The target is an adenylate/guanylate cyclase domain-containing protein from the Terrabacteria group.

Target sequence: MHPDAERVDELVGSRSPRARGRTMPPIADHAEAEAVASVILFTDVVDSTRLTEELGTARYRERARRLEAIVTATMAAYGGRIVSGINLGDGFIGLFPSVERAIGAARRCVQDSAPTGLHLHLGVHAGDIIVDGPRIFGTPVNFAARICNLTGPDEILVSETVRGLTSASVDIAFVDRGAHELKGIKEPQRVYAVVDAA

Starting binder: SRRVSLQRLIDANGGAFLNFLKGLYDLSEEEVRALASGKELTEEELMEIVVSRAREEGMSTDVVRDFLRVVFSEVR

Co-folded model of the target and the binder:
């Protein structure tokens, strides 16, 4: 069971516990909030709860800190804007300007994380989101998280939207993984696994 | 040859460099900020230090160099 579904809902649709006043003045301008077309890479550690129980918190954290550094550096190197994870075992969210950059980052994360002994779930979707400082809002973020939850270890799954946006001229191939029911989404959604082009 | 404030680098990057250093050095945010306080280095010096530590940790040095170039570009 992925614990990340509850945390994604908090992150994406989080309500400030401090916004409790009844007669607050109108907030006339959130100049930092804007609608942005973005490609979303969501990634999380495979079996983090089980590994924590097996290794103990200290040993798991030792591996996880290296993974966090790798994912952070890789996403940024590929042009991603990182939305910070919440806690150990939480997902990492990167916002990318293109499907090519997001998938490249995802592949590199899998490759470079291997020495840590940890494995990743990786999901990619594209859509319009609202960015407001460190917060992001929008259904596409939840969608990427749900796709991520479907993955096996070190598997990269993308939405049909992402597959459709990917240029035939790039060195990326897809295998159809069928339609899946995703929590909170009415229609089954077709997803594709990223594989190396032959 | 240009000197950069380490504290500006971790503050200006939306927390990405801070989070990277926390993971690389196994430090809390408070500890990273304390180490960064008053530190100025050239980009070349900082590149060498961070890449050397990343290599010791088994990380890919080309990705770390590219990441640091992004970090440096954000404060120029």
């Amino acid at each position: 069971m992925h614990p990340d579904a509850e945390r994604v809902d908090e992150l994406v649709g989080s309500r400030s516990p401090r916004a409790r006043g009844r007669t607050m003045p109108p907030i006339a301008d959130h100049a930092e909030a804007e609608a942005v077309a973005s490609v979303i890479l969501f990634t999380d550690v495979v079996d983090s709860t089980r590994l924590t129980e097996e290794l103990g918190t200290a040993r798991y954290r030792e591996r996880a800190r290296r993974l966090e550094a790798i994912v952070t550096a890789t996403m940024a190197a590929y042009g991603g804007r990182i939305v910070s994870g919440i806690n150990l075992g939480d997902g990492f969210i990167g916002l990318f300007p293109s499907v090519e950059r997001a998938i490249g980052a995802a592949r590199r994360c899998v490759q470079d994380s291997a020495p840590t002994g940890l494995h990743l779930h990786l999901g990619v979707h594209a859509g319009d989101i609202i960015v407001d400082g460190p917060r992001i809002f929008g259904t596409p973020v939840n969608f990427a998280a749900r796709i991520c939850n479907l993955t096996g270890p070190d598997e990269i799954l993308v939405s049909e939207t992402v597959r459709g946006l990917t240029s035939a001229s790039v060195d990326i191939a897809f295998v159809d993984r069928g339609a899946h029911e995703l929590k909170g989404i009415k229609e089954p959604q077709r997803v594709y696994a990223v594989v190396d082009a032959a | 040859s240009r000197r950069v404030s380490l504290q500006r680098l971790i503050d200006a990057n939306g927390g990405a460099f801070l989070n990277f250093l926390k993971g690389l050095y196994d430090l809390s945010e408070e500890e990273v900020r304390a180490l960064a306080s008053g530190k100025e280095l050239t980009e070349e010096e900082l590149m060498e230090i961070v890449v050397s530590r990343a290599r010791e940790e088994g990380m890919s040095t080309d990705v770390v160099r590219d990441f640091l170039r992004v970090v440096f570009s954000e404060v120029r």

All structures and binding effects here are computed, and only experiments could confirm them.

## Round 1: positions 66 and 67

Problem: Binder D66 grazes target A77, while F67 packs against target A73 and A76. What do D66->G and F67->A do?

Solution: Predicted binding is weaker, so the starting design stays. G66 still grazes A77, and A67 touches A73 and A77, while binder N13 and A16 gain contacts around target I82. Losing the ring probably leaves the target's small alanines poorly covered, though glycine may also destabilize the binder's helix.

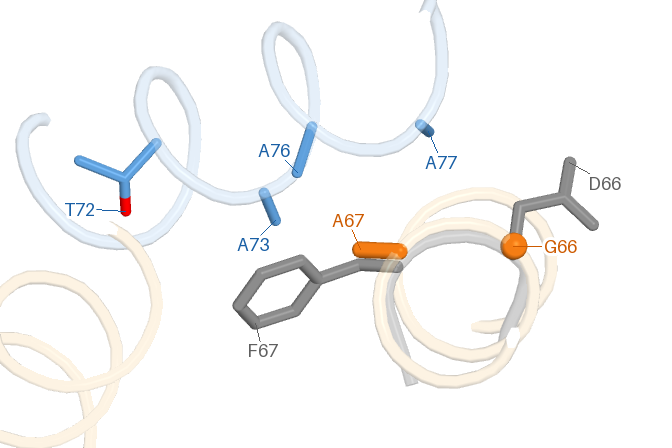
F67->A and D66->G near target A73, A76 and A77, with old side chains gray, new ones orange and target residues blue. In every panel, a dashed line is a polar contact in that particular model; the discussion ignores those that don't recur across predictions.

## Round 2: positions 63 and 66

Problem: Binder V63 rests against target A73, T74 and R108, and D66 hardly reaches target A77. How do V63->I and D66->E fare?

Solution: The pair is predicted to be beneficial and is carried forward. I63 keeps the same partners, and E66 now packs against A77. Each side chain gains a carbon while keeping its character, which plausibly tightens the fit against the target helix.

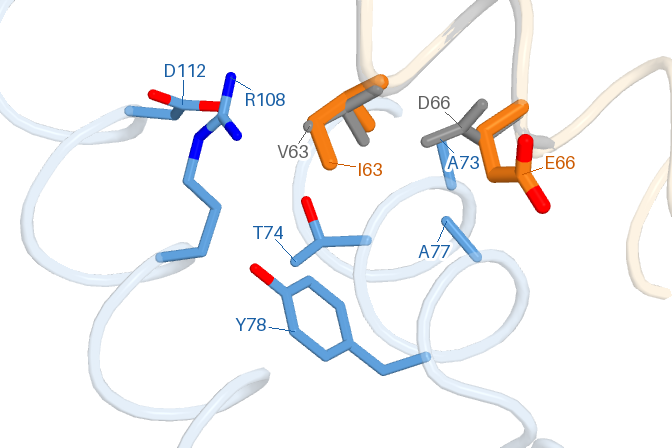
V63->I and D66->E beside target A73, T74, A77 and R108.

## Round 3: positions 19 and 70

Problem: Binder N19 brushes target E68 and T72, and V70 brushes target A76. What follows from N19->H and V70->F?

Solution: The calculation strongly disfavors the pair against the best design so far. H19 hydrogen-bonds to E68 and touches target S84, and F70 packs against A76. These added contacts look helpful and do not explain the loss.

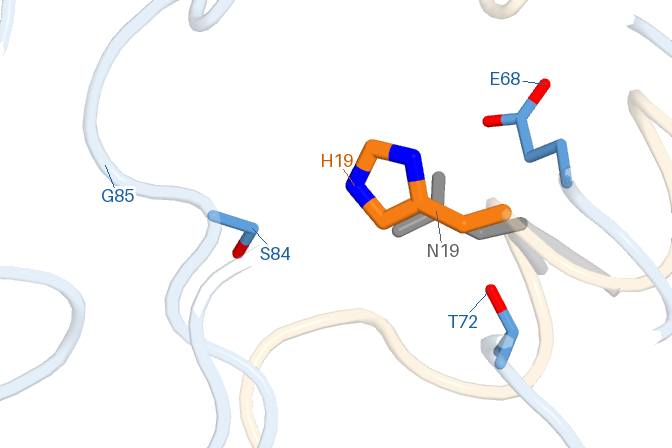
N19->H near target E68, T72 and S84.

## Round 4: positions 20 and 60

Problem: Binder F20 lies against target A69 and A73, and the loop residue S60 hydrogen-bonds to target R108 and D112. What happens with F20->Y and S60->T?

Solution: Predicted binding is much weaker. Y20 keeps the alanine contacts, but T60 loses its hydrogen bonds, and binder I63 loses touch with target T74. The tyrosine hydroxyl may suit this nonpolar patch poorly, or threonine's extra methyl may disturb the loop.

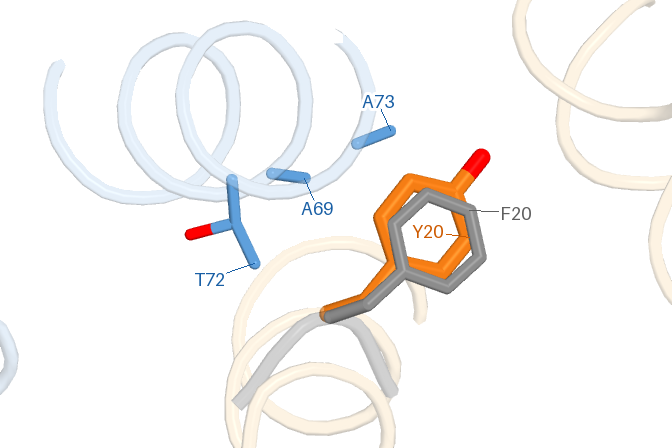
F20->Y beside target A69, T72 and A73.

## Round 5: positions 16 and 63

Problem: Binder A16 lightly touches target T72 and I82, while I63 packs against target A73, T74 and R108. What is the effect of A16->Y and I63->V?

Solution: This variant is inferior by the score. Y16 packs against T72 and I82, and V63 keeps its partners. Contacts rearrange around target R65, which gains a salt bridge to binder D26 but loses hydrogen bonds to the backbone of binder G23 and L24. That exchange could be costly, as could the smaller side chain at 63.

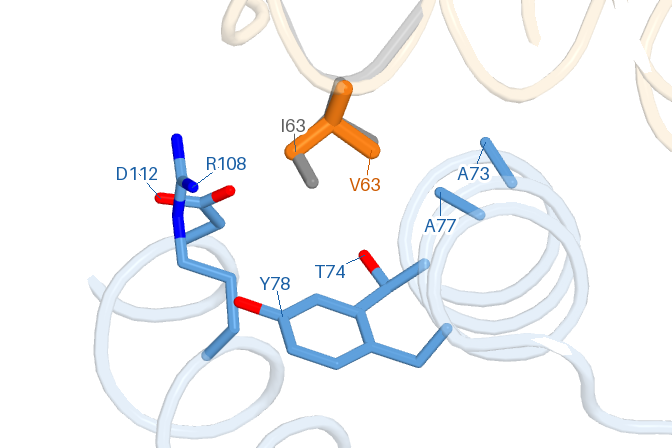
I63->V near target A73, T74 and R108.

## Round 6: positions 22 and 66

Problem: Binder K22 has no lasting contact with the target, and E66 sits against target A77. How does the design respond to K22->W and E66->Y?

Solution: The mutations are predicted to be strongly deleterious. W22 reaches target R65, E68 and N87, and Y66 stays on A77, but the binder shifts. Binder E57 loses its salt bridge to R65, and S60 its hydrogen bond to target D112. Accommodating the large rings may pull these polar pairs apart.

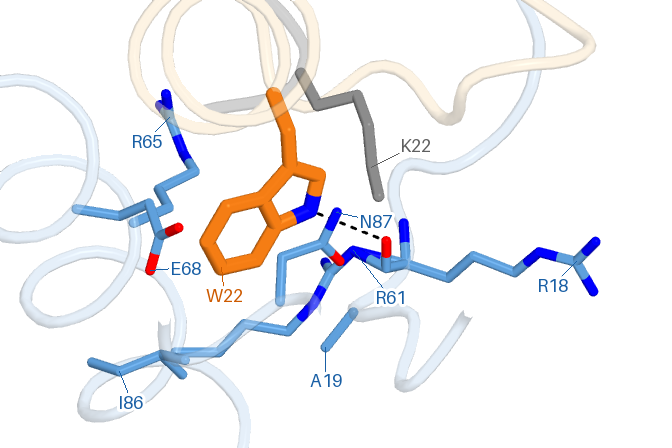
K22->W near target R65, E68 and N87, with the old binder overlaid on the new pose.

## Round 7: positions 14 and 59

Problem: In the binder's loops, G14 makes no steady target contact, while M59 touches target A69 and I70. What comes of G14->N and M59->V?

Solution: Predicted binding is stronger, and both mutations join the best design so far. N14 hydrogen-bonds to the backbone of target I82, and binder N13 bonds to the backbone of target G80 and I82. V59 retains only I70. Asparagine's amide suits exposed loop backbone and may explain the gain, although neither mutation is tested alone.

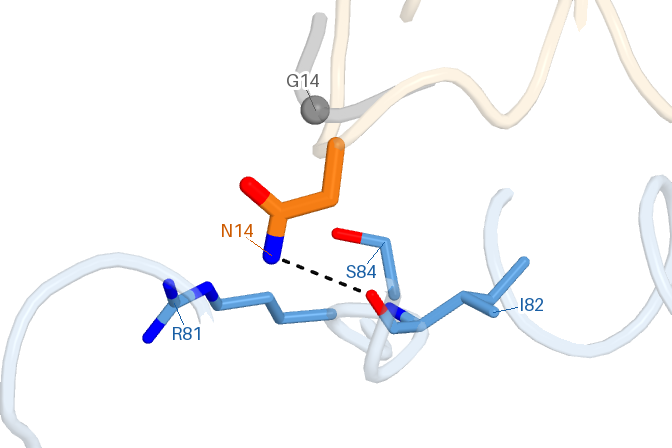
G14->N beside target R81, I82 and S84.

## Round 8: positions 62 and 67

Problem: Binder D62 forms a salt bridge with target R108, and F67 covers target A73 and A76. What do D62->N and F67->Y do?

Solution: The variant is far inferior by the score, and the binder cannot be placed reliably. Asparagine keeps aspartate's size but lacks the charge that attracts R108, while tyrosine brings a hydroxyl to a nonpolar surface. Either could be responsible.

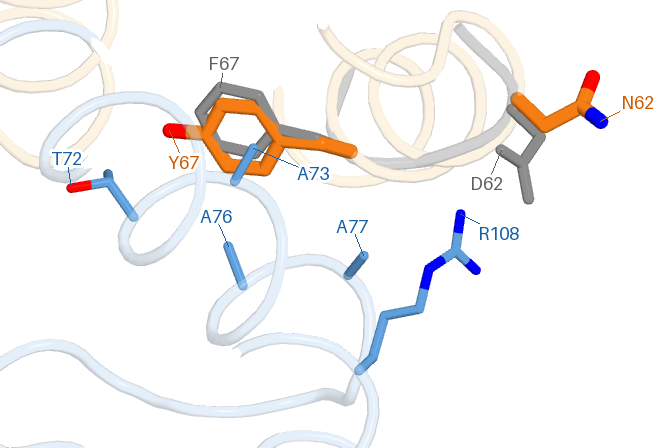
F67->Y and D62->N modelled on the earlier pose, near target A73, A76 and R108.

## Round 9: positions 62 and 67 again

Problem: With binder D62 paired to target R108 and F67 on target A73 and A76, how do D62->I and F67->M compare?

Solution: Predicted binding is far weaker, with no dependable binding position. Isoleucine cannot form the salt bridge, and methionine, though hydrophobic, replaces a rigid ring with a flexible chain. Hydrophobicity alone seems insufficient for this pair of positions.

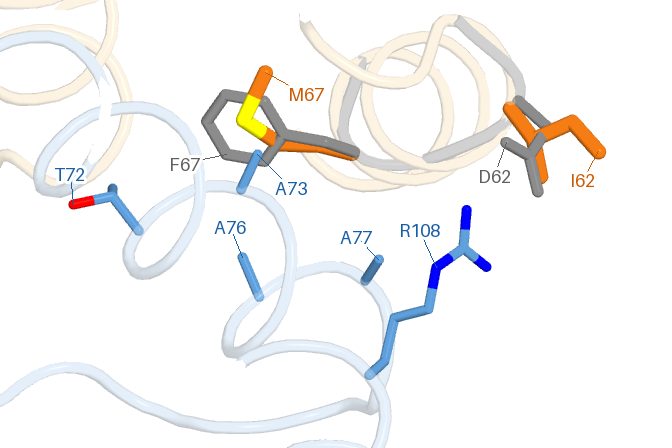
F67->M and D62->I placed on the earlier pose, beside target A73, A76 and R108.

## Round 10: positions 20 and 63

Problem: Binder F20 contacts target A69 and A73, and I63 now spans target A73, T74, A77 and R108. What follows from F20->K and I63->A?

Solution: The calculation heavily disfavors them and leaves the binder's placement uncertain. Lysine puts a charge where the target offers methyl groups, and alanine removes most of the side chain at 63. Both probably erode the hydrophobic packing around A73.

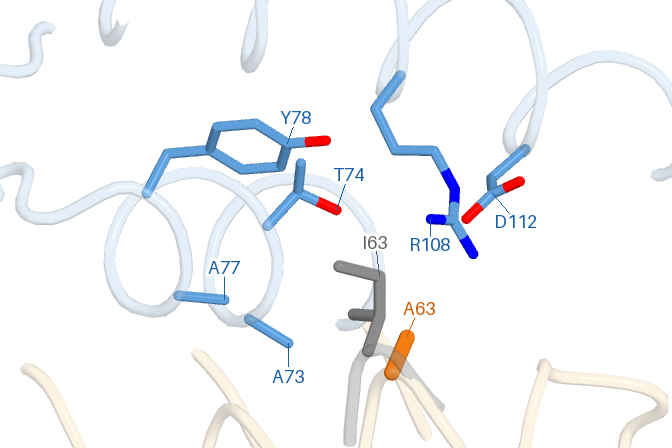
I63->A on the earlier pose, near target A73, T74, A77 and R108.

## Round 11: positions 59 and 62

Problem: Binder V59 leans on target I70, and D62 pairs with target R108. What happens with V59->S and D62->E?

Solution: The pair is predicted to be highly deleterious, and no trustworthy arrangement emerges. Serine is a poor partner for the nonpolar I70. Glutamate preserves the charge at 62, but its extra length may misplace the carboxylate.

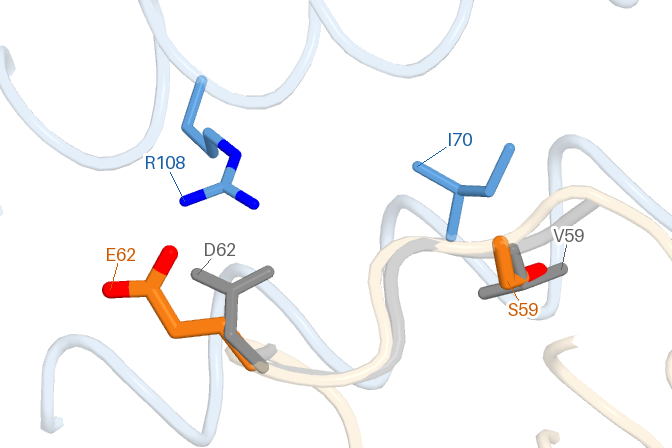
D62->E and V59->S laid onto the earlier pose, with target I70 and R108.

## Round 12: positions 20 and 67

Problem: Binder F20 and F67 share target A73, with F20 also on target A69 and F67 on target A76. How do F20->Y and F67->K fare?

Solution: Predicted binding falls sharply, and the pose is unreliable. Both mutations bring polar groups to the alanine patch. Burying them without partners would be costly, especially for the charged lysine.

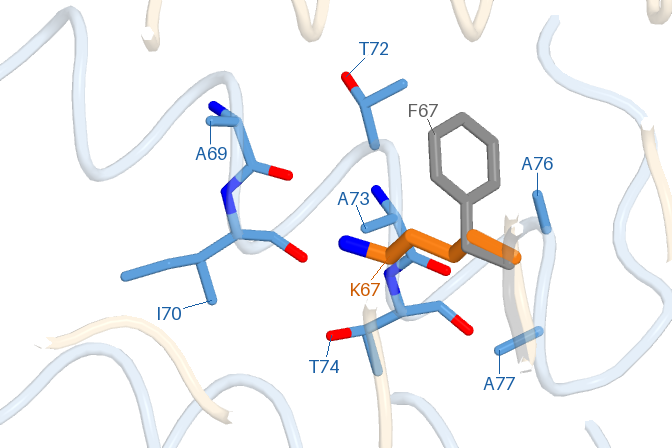
F67->K on the earlier pose, near target A73, A76 and A77.

## Round 13: positions 57 and 67

Problem: Binder E57 forms salt bridges with target R65 and R66, while F67 rests on target A73 and A76. What is the effect of E57->K and F67->M?

Solution: By the score, this design is greatly inferior. M67 keeps both alanine contacts, but K57 makes only a backbone hydrogen bond to R66. The binder shifts, and R65 trades its hydrogen bonds with binder G23 and L24 for a salt bridge with binder D26. Reversing a charge beside the arginines is a likely cause, though methionine may contribute.

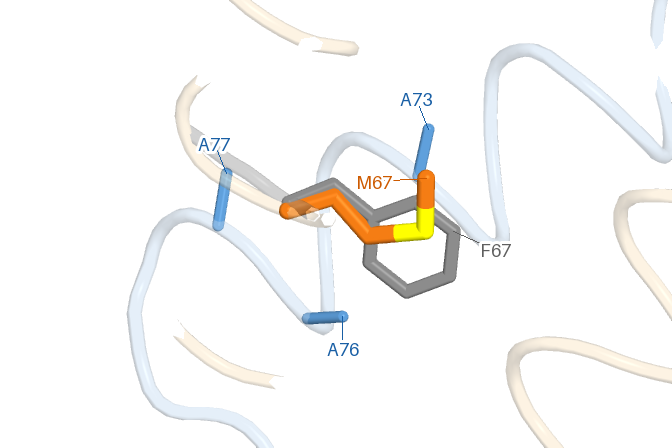
F67->M near target A73, A76 and A77, with the old binder superposed on the new pose.

## Round 14: positions 20 and 67 again

Problem: Binder F20 and F67 cover target A69, A73 and A76 between them. What comes of F20->I and F67->Y?

Solution: The calculation strongly disfavors this combination and cannot settle on a pose. Isoleucine is nonpolar but lacks the ring's broad face, and tyrosine keeps the ring but adds polarity. The patch appears sensitive to shape, polarity or both.

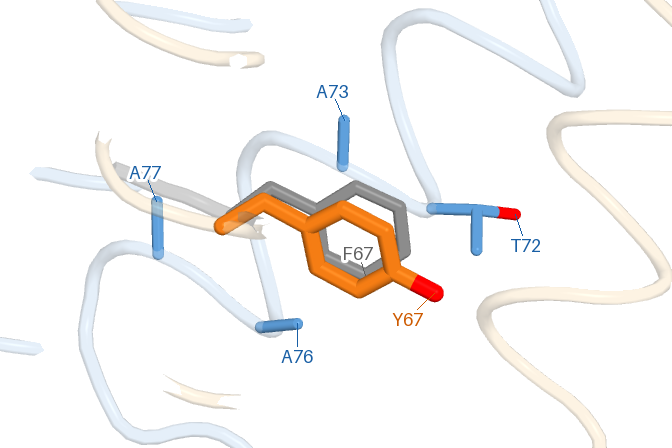
F67->Y modelled on the earlier pose, beside target A73, A76 and A77.

## Round 15: positions 24 and 63

Problem: The backbone of binder L24 hydrogen-bonds to target R65, and I63 packs against target A73, T74, A77 and R108. What do L24->Y and I63->W do?

Solution: Predicted binding is much weaker, and the binder adopts a different pose. Y24 now touches target I70 and hydrogen-bonds to target T74 and D112, while W63 lies against target A77, Y78 and R108. The rings are probably too bulky for the original arrangement.

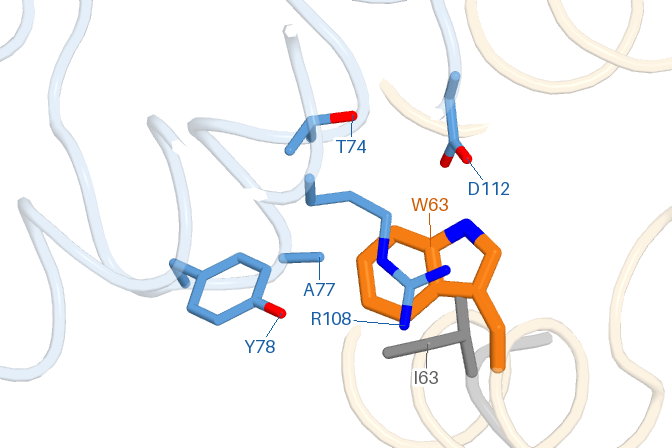
I63->W near target A77, Y78 and R108, with the old binder overlaid on the new pose.

## Round 16: positions 40 and 60

Problem: Binder E40, in a strand, has no steady target contact, and S60 hydrogen-bonds to target R108. How does the design respond to E40->S and S60->P?

Solution: The pair is predicted to be roughly neutral and is not kept. S40 also stays clear of the target, while P60 packs against target I70 and D112. That packing may offset the lost hydrogen bond, so the hydroxyl appears dispensable here.

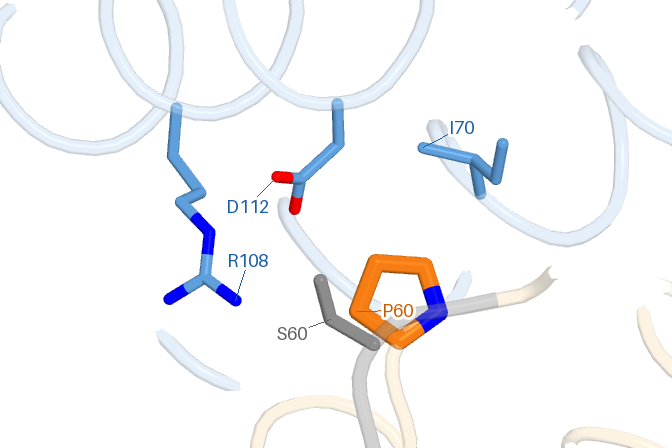
S60->P beside target I70, R108 and D112.

## Round 17: positions 23 and 60

Problem: Binder G23 hydrogen-bonds to target R65 through its backbone, and S60 bonds to target R108. What happens with G23->A and S60->P?

Solution: The calculation favors this pair, and both mutations are kept. A23 preserves the backbone bond and adds packing against target R65, E68 and A69, while P60 again meets target I70 and D112. Since S60->P made little difference alongside E40->S, alanine probably supplies the gain, by filling a small space and stabilizing the binder's helix.

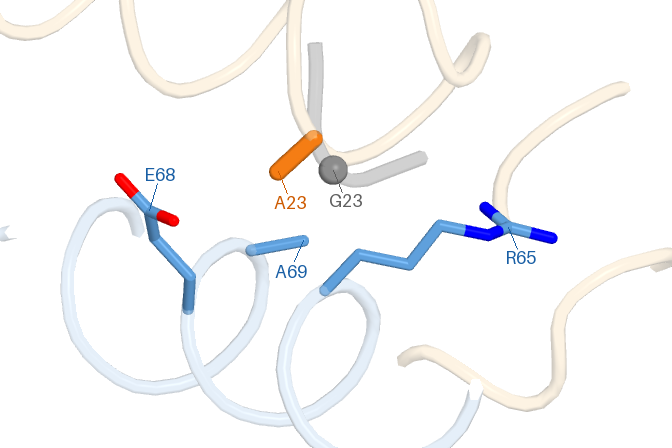
G23->A beside target R65, E68 and A69.

## What the target wants

The best design overall comes from round 17 and carries G14->N, G23->A, M59->V, S60->P, V63->I and D66->E. Its interface is confidently modelled, and its predicted binding is far stronger than the starting design's.

Final binder: SRRVSLQRLIDANNGAFLNFLKALYDLSEEEVRALASGKELTEEELMEIVVSRAREEGVPTDIVREFLRVVFSEVR

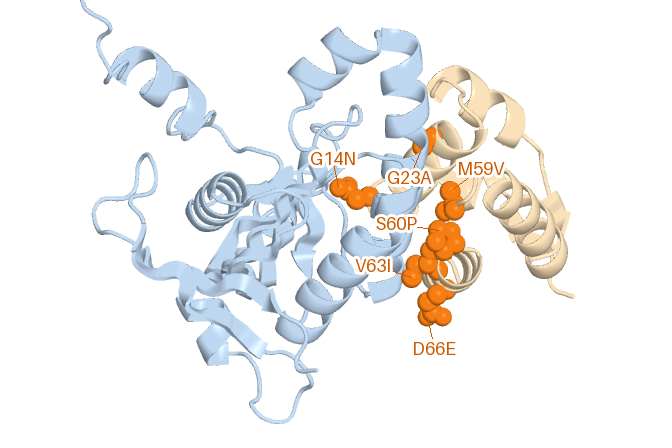
The final complex, with the target pale blue, the binder pale orange and the mutated side chains as orange spheres.

The predictions favor nonpolar cover for the target helix running through A69, I70, A73, A76 and A77. Binder F20, F67 and I63 provide most of it, supported by A23, V59, P60 and the longer acidic side chain of E66. Every variant replacing either phenylalanine scores worse, although each also carries a second mutation.

Around this patch, the calculations favor keeping binder E57 opposite target R65 and R66, binder D62 opposite target R108, and the backbone of binder residues 23 and 24 within reach of R65. Binder N13 and N14 supply amides for the backbone of the target's G80 to I82 loop.

The predictions argue against polar groups on the alanine patch, loss of the acids facing the arginines, and large new rings, which can add contacts while disturbing existing ones. They favor modest changes that improve the fit and preserve the pose.